The binder, a nanobody, covers a pocket in 3-dehydroquinate dehydratase where strands present a mix of basic and hydrophobic side chains, along with the surrounding loops. All structures and binding outcomes described here were computed, and none was measured.

Target sequence: MPTDSQKYLVGLVSPETLTAAESEELHPARIDFESCDILEIRYDFFDESEWQGLSARIRKLVPKAIQLGTIRLKRDGGTFPDARAIERLGLFEQILNASDVPEWLDLERDCLHDYDKLRELAAPKGVKILISEHNFTRIPTDLELKNYLTDVKRVKADGIKIAAMSNSDDDCSRLYKFAKRAKGFKFIAAFGMGETGKISRIWSLKEGANLTYGSIGKAAAPGQIDVALMRKAIDRLENTTSQIELSSFLNIF

Starting nanobody: EVQLVESGGGVVQPGGSLRLSCAASGFTIDDYFMYWYRQAAGIERELIASIPIGDSTDYVDSVKGRFTISRDNSENTMYLQMNSLRAEDTGLYYCASMYFIGMNQEDFDMYWGQGTLVTVSS

Here is the predicted structure of the unmutated complex.
């Protein structure tokens, strides 16, 4: 059985951080981008006239990074209007017709009915698809998580992500169980949001996940960890033996 | 500046009803995830109900069928209608709002009200 020992850190590219990184080589945003294995292009944050050029702009700054393209719906925490959700397949087609394209695209679970068509557009370009789900209220039940996993396996997607609001010190254990069951996907992300979910952004990588998300810039929210600190924690992870040890490391820095 | 102000708490007998209000300022509540939490003495604060962006409300099992979360966008106010109240519903009730900082959805802050006390006693 192949082991995927590499762990992948995603950082989000915003209009402000991209512009700052382009204008100044030692800007903190540029340094943070270089801490990431994957840069997520949140198309919903950019003007649509810029979309086809974004992959090339980012490639110029950080040529080694894998790119993940996302048009995030408002109901999933983005800014793309839910009423325009039906347009996204055509917008992905336009993105995929650019001269430089991201290596991965994100498609929300509740849009799985578009998966086969998106794959037809993406596959000739070698572009892989990550299925994502967010729960901004709670960690789903084990049954709900199993159903999610079944749906994503049925369409044979390349990767799977769940991010969910943690409300207790122990509810992220359901996400760890999910990550173990998701073995076989190229990317597996499963972490808790909020303060009690903070540790899971890294500890999930010990528990079957290989993909996680950090903030570009200083962490501003209780459940956030900035990408520079996350990189340090990930680099030590093989030698970290408990969540208590990890928590102590994160609190020092 | 974001502010959340709860009101409507009080003393009620078991089986009674209360309606809590959360008046928001500094943002439009229709654009944000909104929550009710409660905290009983000696217990950690717990989520009880949410309205996500969109139309789907959610509840913890202990209040399902008894509590209803809603919002009135014209008043920029969220409500919690509490029916069939029980002694174990006693606690400090907080409204909260999830606000995404910058442009990263996995990066958010929670804004909290000061709380309103609900006492269910005979």
């Amino acid at each position: 059985m192949p082991t995927d020992s590499q762990k992948y850190l995603v950082g989000l590219v915003s209009p402000e951080t991209l512009t700052a990184a382009e204008s100044e080589e030692l800007h903190p945003a540029r340094i943070d981008f270089e801490s990431c294995d994957i840069l997520e292009i949140r198309y919903d944050f950019f003007d649509e006239s810029e979309w086809q050029g974004l992959s090339a702009r980012i490639r110029k700054l950080v040529p080694k990074a894998i790119q993940l393209g996302t048009i995030r719906l408002k109901r999933d925490g983005g800014t793309f209007p839910d009423a325009r959700a039906i347009e996204r397949l055509g917008l992905f087609e336009q993105i995929l017709n650019a001269s430089d394209v991201p290596e991965w695209l994100d498609l929300e679970r509740d849009c799985l009915h578009d998966y086969d068509k998106l794959r037809e557009l993406a596959a000739p370009k070698g572009v892989k698809i990550l299925i994502s789900e967010h729960n901004f209220t709670r960690i789903p039940t084990d049954l709900e998580l199993k159903n999610y996993l079944t749906d994503v396996k049925r369409v044979k997607a390349d990767g799977i992500k769940i991010a969910a609001m943690s409300n207790s010190d122990d509810d992220c254990s359901r996400l760890y169980k999910f990550a173990k069951r998701a073995k076989g996907f190229k990317f597996i992300a499963a972490f808790g949001m909020g303060e009690t979910g903070k540790i899971s952004r890294i500890w999930s990588l010990k528990e079957g996940a290989n993909l996680t998300y950090g903030s570009i810039g200083k962490a501003a929210a209780p459940g956030q960890i900035d990408v520079a600190l996350m990189r340090k924690a990930i680099d030590r992870l093989e030698n970290t033996t408990s969540q208590i040890e990890l928590s102590s490391f994160l609190n020092i820095f | 500046e974001v502010q959340l102000v709860e009101s409507g708490g009080g003393v009620v007998q078991p089986g009674g009803s209360l309606r809590l209000s959360c008046a928001a300022s500094g943002f439009t509540i229709d654009d944000y995830f909104m929550y009710w939490y409660r905290q009983a003495a000696g217990i950690e604060r717990e989520l009880i109900a949410s309205i996500p962006i969109g139309d789907s409300t959610d509840y913890v099992d202990s209040v399902k069928g008894r509590f209803t979360i809603s919002r009135d966008n014209s008043e920029n106010t969220m409500y919690l209608q509490m029916n069939s109240l029980r002694a174990e519903d006693t606690g400090l009730y907080y409204c909260a709002s999830m606000y995404f900082i910058g442009m990263n959805q996995e990066d958010f802050d929670m804004y909290w009200g000061q709380g309103t006390l609900v006492t269910v006693s005979s």

Residues are numbered sequentially along each chain, not by an antibody scheme. Substitutions are always in the binder, and each variant was built on, and compared with, the best design so far.

## Variant 1

S50L in CDR2, with M103E and D109I in CDR3, ranked worse than the start. Binder Ser50 had hydrogen-bonded to target Thr137, Met103 had rested against target Ser14, Pro15 and Phe45, and Asp109 had only grazed target Pro222. The variant could not be placed reliably, and no single substitution can be blamed.

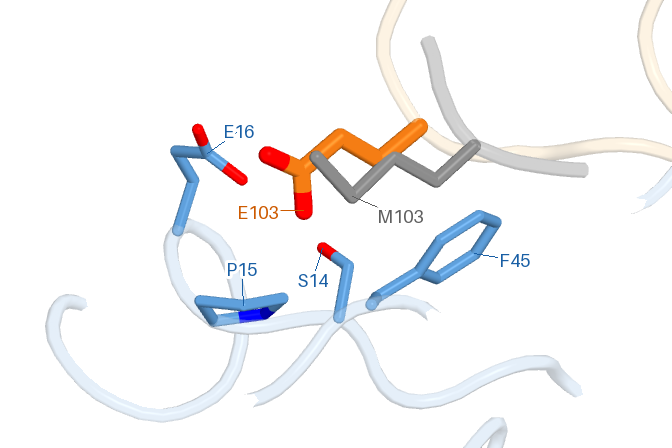
M103E beside target Ser14, Pro15, Glu16 and Phe45, with the old side chain gray, the new one orange and target residues blue. Here and below, any dashes link polar atoms that lie close in one sampled model; some don't hold up in repeat predictions, and the text doesn't count them.

## Variant 2

D58N in CDR2 was disfavored by the calculation. The aspartate had packed against target Thr137 and formed a salt bridge with target Arg138. No dependable complex emerged, but asparagine probably gave up the charge pairing without adding surface to compensate.

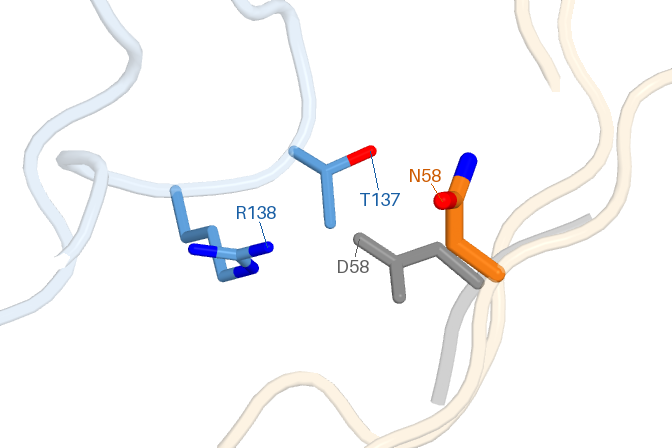
D58N next to target Thr137 and Arg138.

## Variant 3

F100W and D109W in CDR3 left the ranking about the same and were not kept. Binder Trp100 covered target Gly77 and Phe136 as phenylalanine had, while Trp109 spread across the target's Ala220–Pro222 loop. Other contacts came and went, and the added bulk brought no net predicted benefit.

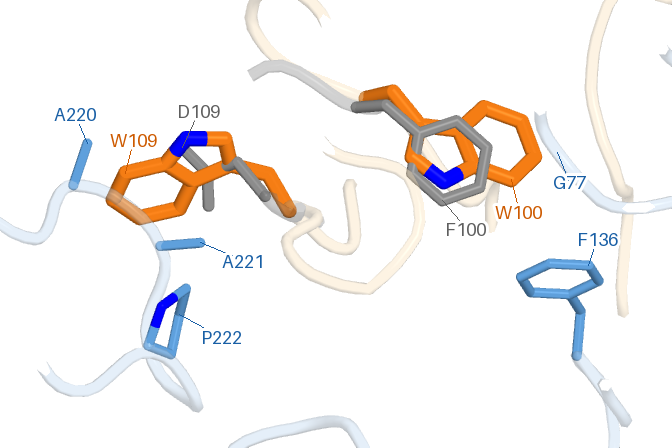
F100W and D109W with target Gly77, Phe136 and Ala220–Pro222.

## Variant 4

D31Y in CDR1 and S50A in CDR2 came out behind in the prediction. They removed the carboxylate that paired with target Lys74 and the hydroxyl that bonded to target Thr137. Either loss could have mattered, and the modelled placement was too uncertain to interpret.

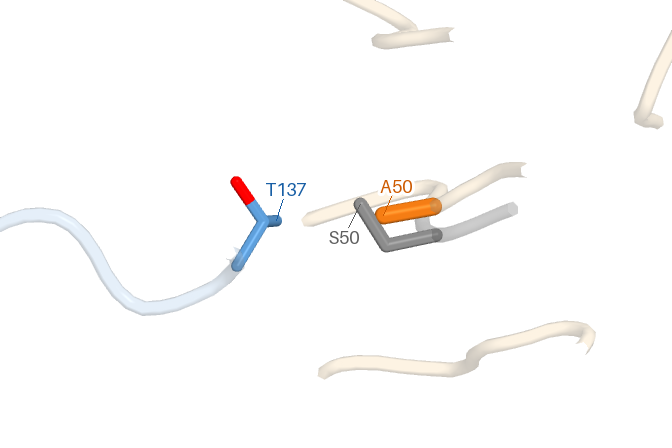
S50A beside target Thr137.

## Variant 5

D58F improved the modelled interface and was carried forward. Phenylalanine gave up the salt bridge to target Arg138 but lay against both that residue and Thr137. An aromatic face can pack well along arginine, which may explain why this neutral replacement fared better than the small, polar asparagine.

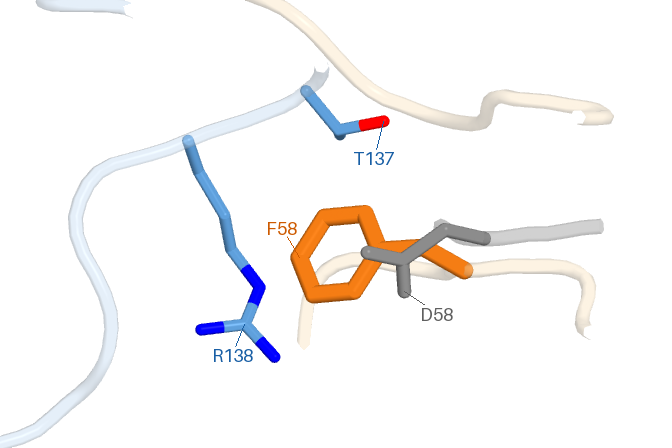
D58F with target Thr137 and Arg138.

## Variant 6

M103L in CDR3 had an essentially neutral predicted effect, so methionine stayed. Leucine retained contact with target Phe45 but not with Ser14 or Pro15, suggesting that those two loop contacts contributed little.

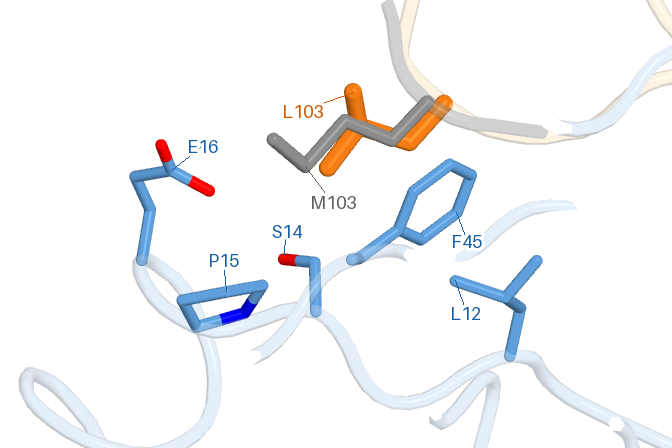
M103L near target Ser14, Pro15 and Phe45.

## Variant 7

D109M ranked about level with the best design so far and was set aside. Aspartate had by now settled against target Pro222, whereas methionine only skimmed that loop. The negative charge appeared dispensable here.

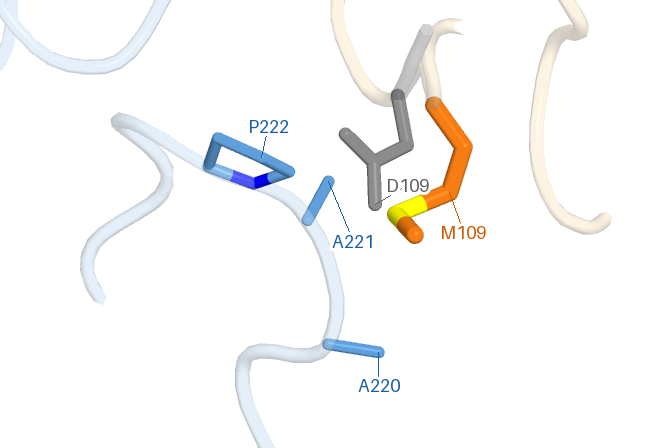
D109M alongside target Ala220, Ala221 and Pro222.

## Variant 8

F33N in CDR1 was favored by the calculation and kept. The phenylalanine had packed against target Phe136, which asparagine scarcely reached, and binder Met103 also lost packing against target Ser14 and Phe45. These contacts do not explain the gain.

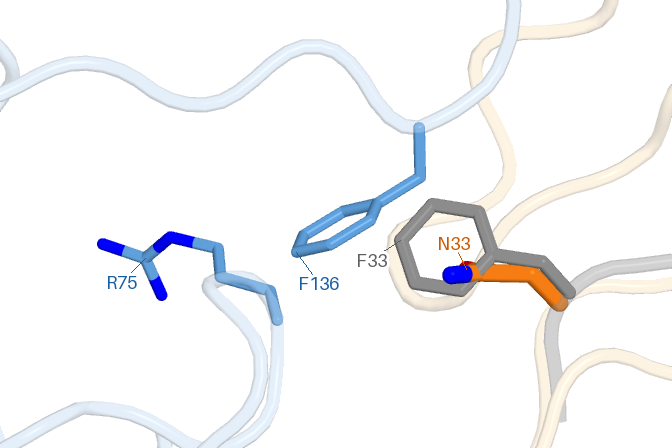
F33N with target Arg75 and Phe136.

## Variant 9

P52L in CDR2 and F100N in CDR3 ranked better, and both were carried forward. Leucine brushed target Phe136 and Thr137, where proline had made no lasting contact. Asparagine gave up the ring's packing against target Gly77 and Phe136. Elsewhere, binder Gln105, Glu106 and Asp107 gained contacts with target Leu12, Tyr213 and Gly194, respectively. CDR3 may have settled differently, but neither substitution can be credited alone.

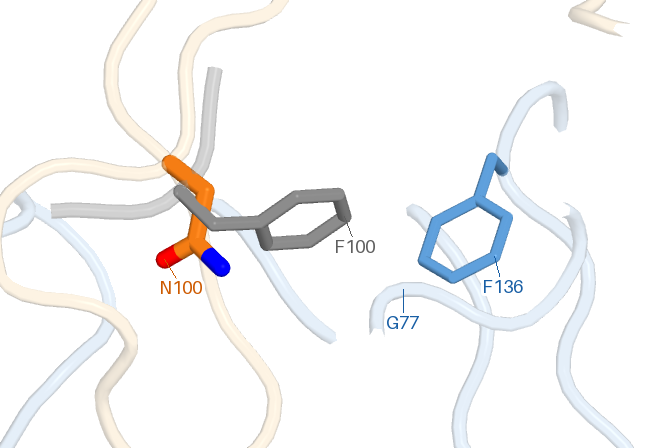
F100N beside target Gly77 and Phe136.

## Variant 10

M98P in CDR3 had a strongly negative predicted effect. Methionine had lain against target Phe136 and Met165, and no reliable arrangement was found with proline. Proline lacks methionine's reach and restricts the backbone, so it may have both removed packing and distorted the loop.

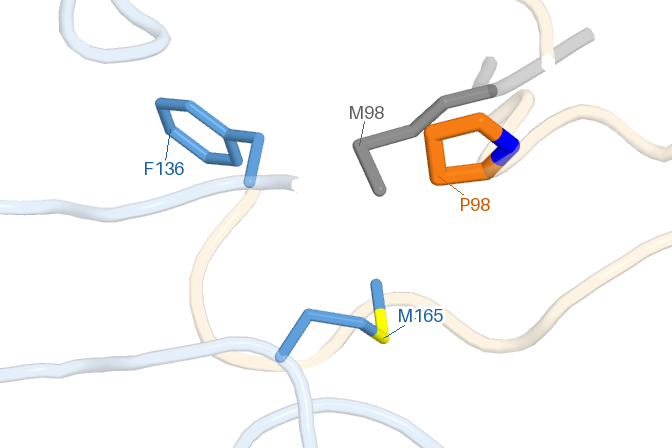
M98P with target Phe136 and Met165.

## Variant 11

With E106F and D107Y in CDR3, the modelled interface deteriorated sharply. Binder Glu106 had reached into the pocket, pairing with target Arg72 and Lys161 and hydrogen-bonding to His134, whereas phenylalanine merely grazed target Gln224. Binder Tyr107 packed against target Phe191 and Arg201, but lost aspartate's salt bridge to that arginine and its hydrogen bonds to the target backbone. Both polar anchors went together, so their separate costs are unknown.

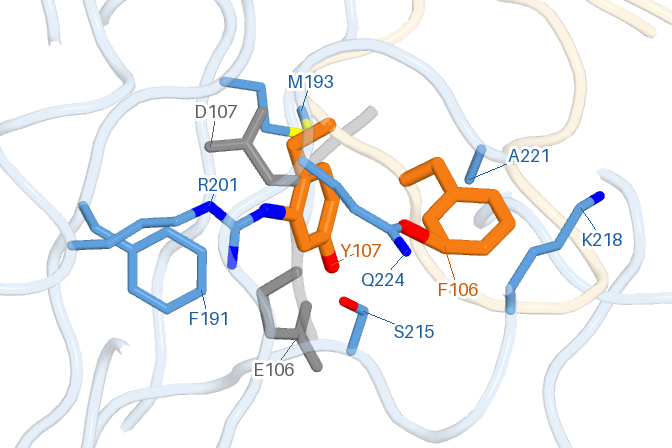
E106F and D107Y near target Phe191, Arg201 and Gln224, with the old binder laid onto the new pose.

## Variant 12

Q105I and D107H in CDR3 ranked worse. Binder position 105 exchanged contact with target Leu12 for Gly77. Histidine hydrogen-bonded to target Arg201, but the salt bridge and the bonds to the backbone of target Gly194 and Gly223 were gone. This fits a preference for an acid at binder position 107, though it was not tested alone.

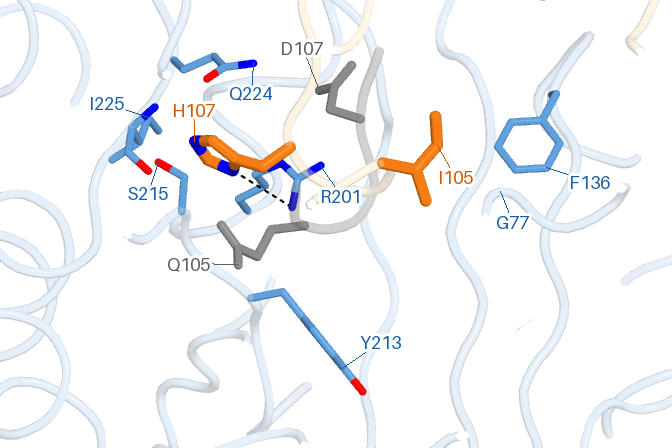
Q105I and D107H among target Gly77, Phe136, Arg201 and Gln224.

## Variant 13

M103K and D109R came out about even in the prediction and were not adopted. Lysine, whose chain is largely hydrocarbon, preserved methionine's contact with target Phe45 and added a salt bridge to target Glu16. Arginine traded packing against target Pro222 for a hydrogen bond to the Ala220 backbone. The new polar contacts may only have repaid the cost of shedding water.

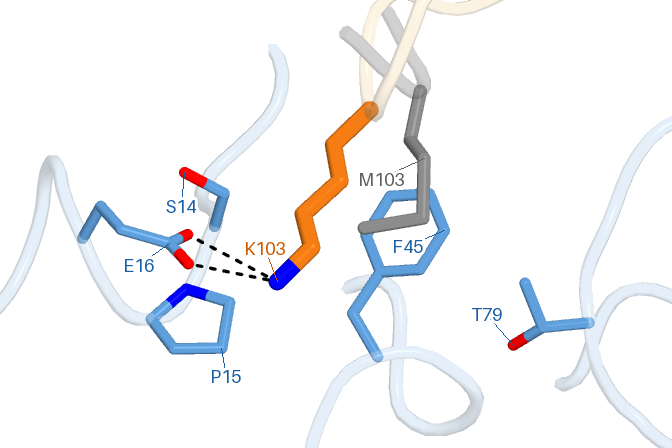
M103K near target Glu16 and Phe45.

## Variant 14

N100F, E106Y and D109Y came out ahead in the prediction and were all kept. Binder Phe100 regained target Gly77 and Phe136, while Tyr109 hardly met target Pro222. Binder Tyr106 gave up glutamate's salt bridges and lodged among target Leu12, Ala163, Phe191, Met193 and Tyr213, hydrogen-bonding to Lys161. Its backbone still bonded to target Arg201.

Tyrosine plausibly suits this pocket by offering a ring to the hydrophobic walls and a hydroxyl to the lysine, without placing a like charge near target Glu40. Binder Asn104 and Gln105 also gained hydrogen bonds, to target Ser215 and Arg42 respectively. The credit belongs to the three substitutions as a set.

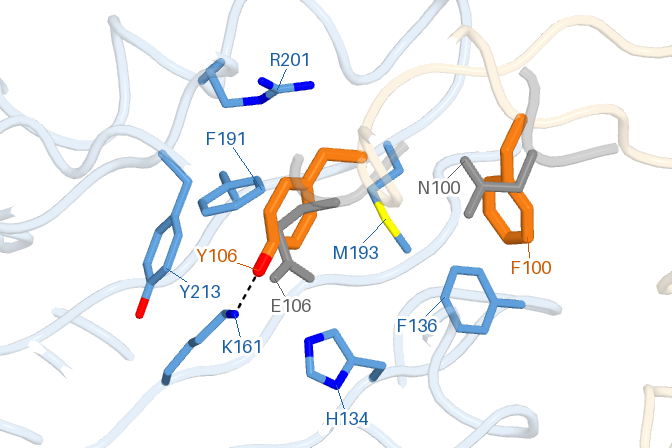
E106Y and N100F with target Phe136, Lys161, Phe191, Met193 and Tyr213.

## Variant 15

The calculation disfavored M103W with N104L in CDR3. Tryptophan touched target Ser14 and Glu16 but left Phe45, and leucine found no stable partner to replace asparagine's hydrogen bond to target Ser215. Neighboring binder Gln105 lost its bonds to target Arg72 and Asp76, suggesting that the disturbance spread along the loop.

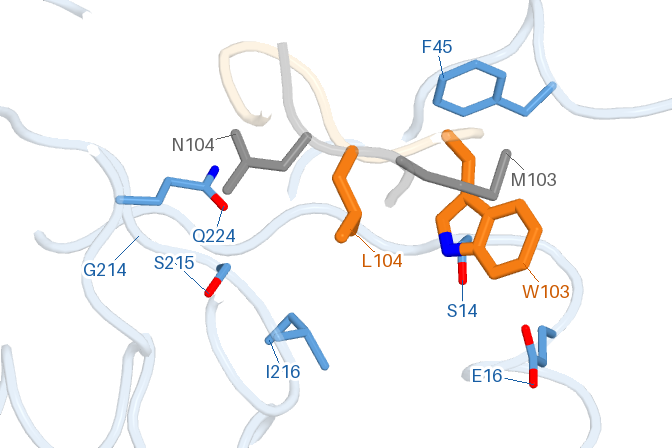
M103W and N104L near target Ser14, Glu16, Phe45 and Ser215.

## Variant 16

F58N, Q105P and Y106E ranked far worse. Binder Asn58 no longer packed against target Arg138. Proline could not reproduce glutamine's hydrogen bonds to target Arg42, Arg72, His134 and the Asp76 backbone. Glutamate recovered its salt bridge to target Lys161 but lacked tyrosine's contacts with Leu12 and Tyr213. The large drop may reflect losses at all three positions.

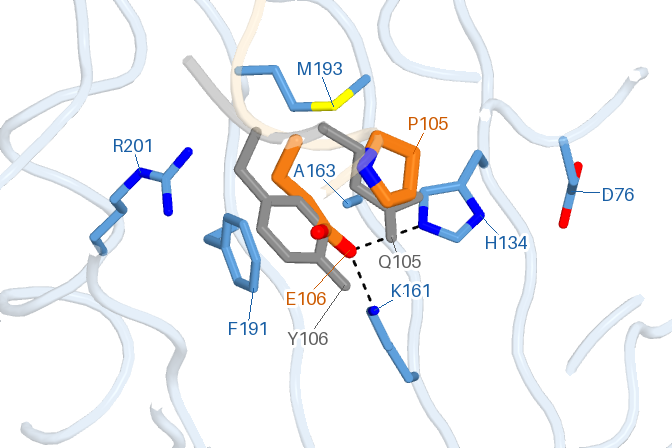
Y106E and Q105P among target Asp76, His134, Lys161 and Phe191.

## What the predictions favor

Variant 14 was the best design overall. It ranked far better than the start, with a confidently predicted interface, and carried F33N, P52L, D58F, E106Y and D109Y.

Final nanobody: EVQLVESGGGVVQPGGSLRLSCAASGFTIDDYNMYWYRQAAGIERELIASILIGDSTFYVDSVKGRFTISRDNSENTMYLQMNSLRAEDTGLYYCASMYFIGMNQYDFYMYWGQGTLVTVSS

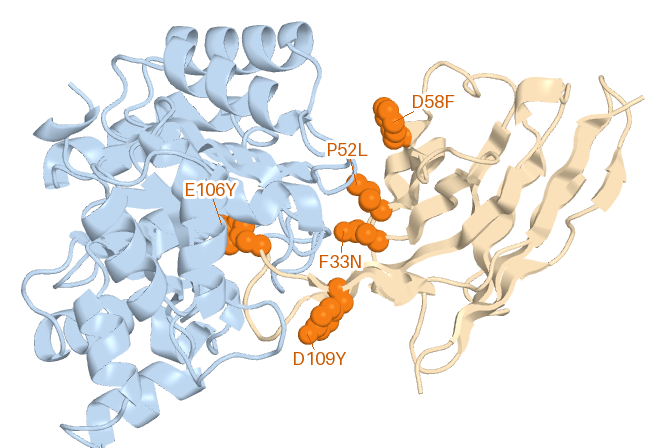
The final complex, with the target pale blue, the binder pale orange and side chains that differ from the start as orange spheres.

The predictions favor a CDR3 that serves both the hydrophobic and the basic parts of the pocket. In the best design, binder Tyr106 supplied a ring with a polar tip, Asn104 and Gln105 supplied hydrogen-bonding amides, and Asp107 paired with target Arg201. Hydrophobic binder residues Met98, Phe100, Phe108 and Met110 together covered target Phe136, Met165 and Met193.

On the surrounding loops, the calculation favors an aromatic ring at binder position 58 and asparagine over phenylalanine at 33. The best design also retained an acid at 31 for target Lys74 and a small hydroxyl side chain at 50 for target Thr137. Binder position 109 tolerated varied chemistry, and 103 accepted flexible side chains that still reached target Phe45.

The predictions argue against proline at binder position 98 and asparagine at 58. Less directly, since the evidence comes from combined substitutions, they also argue against removing the polar contacts at 31, 50, 104, 105 and 107.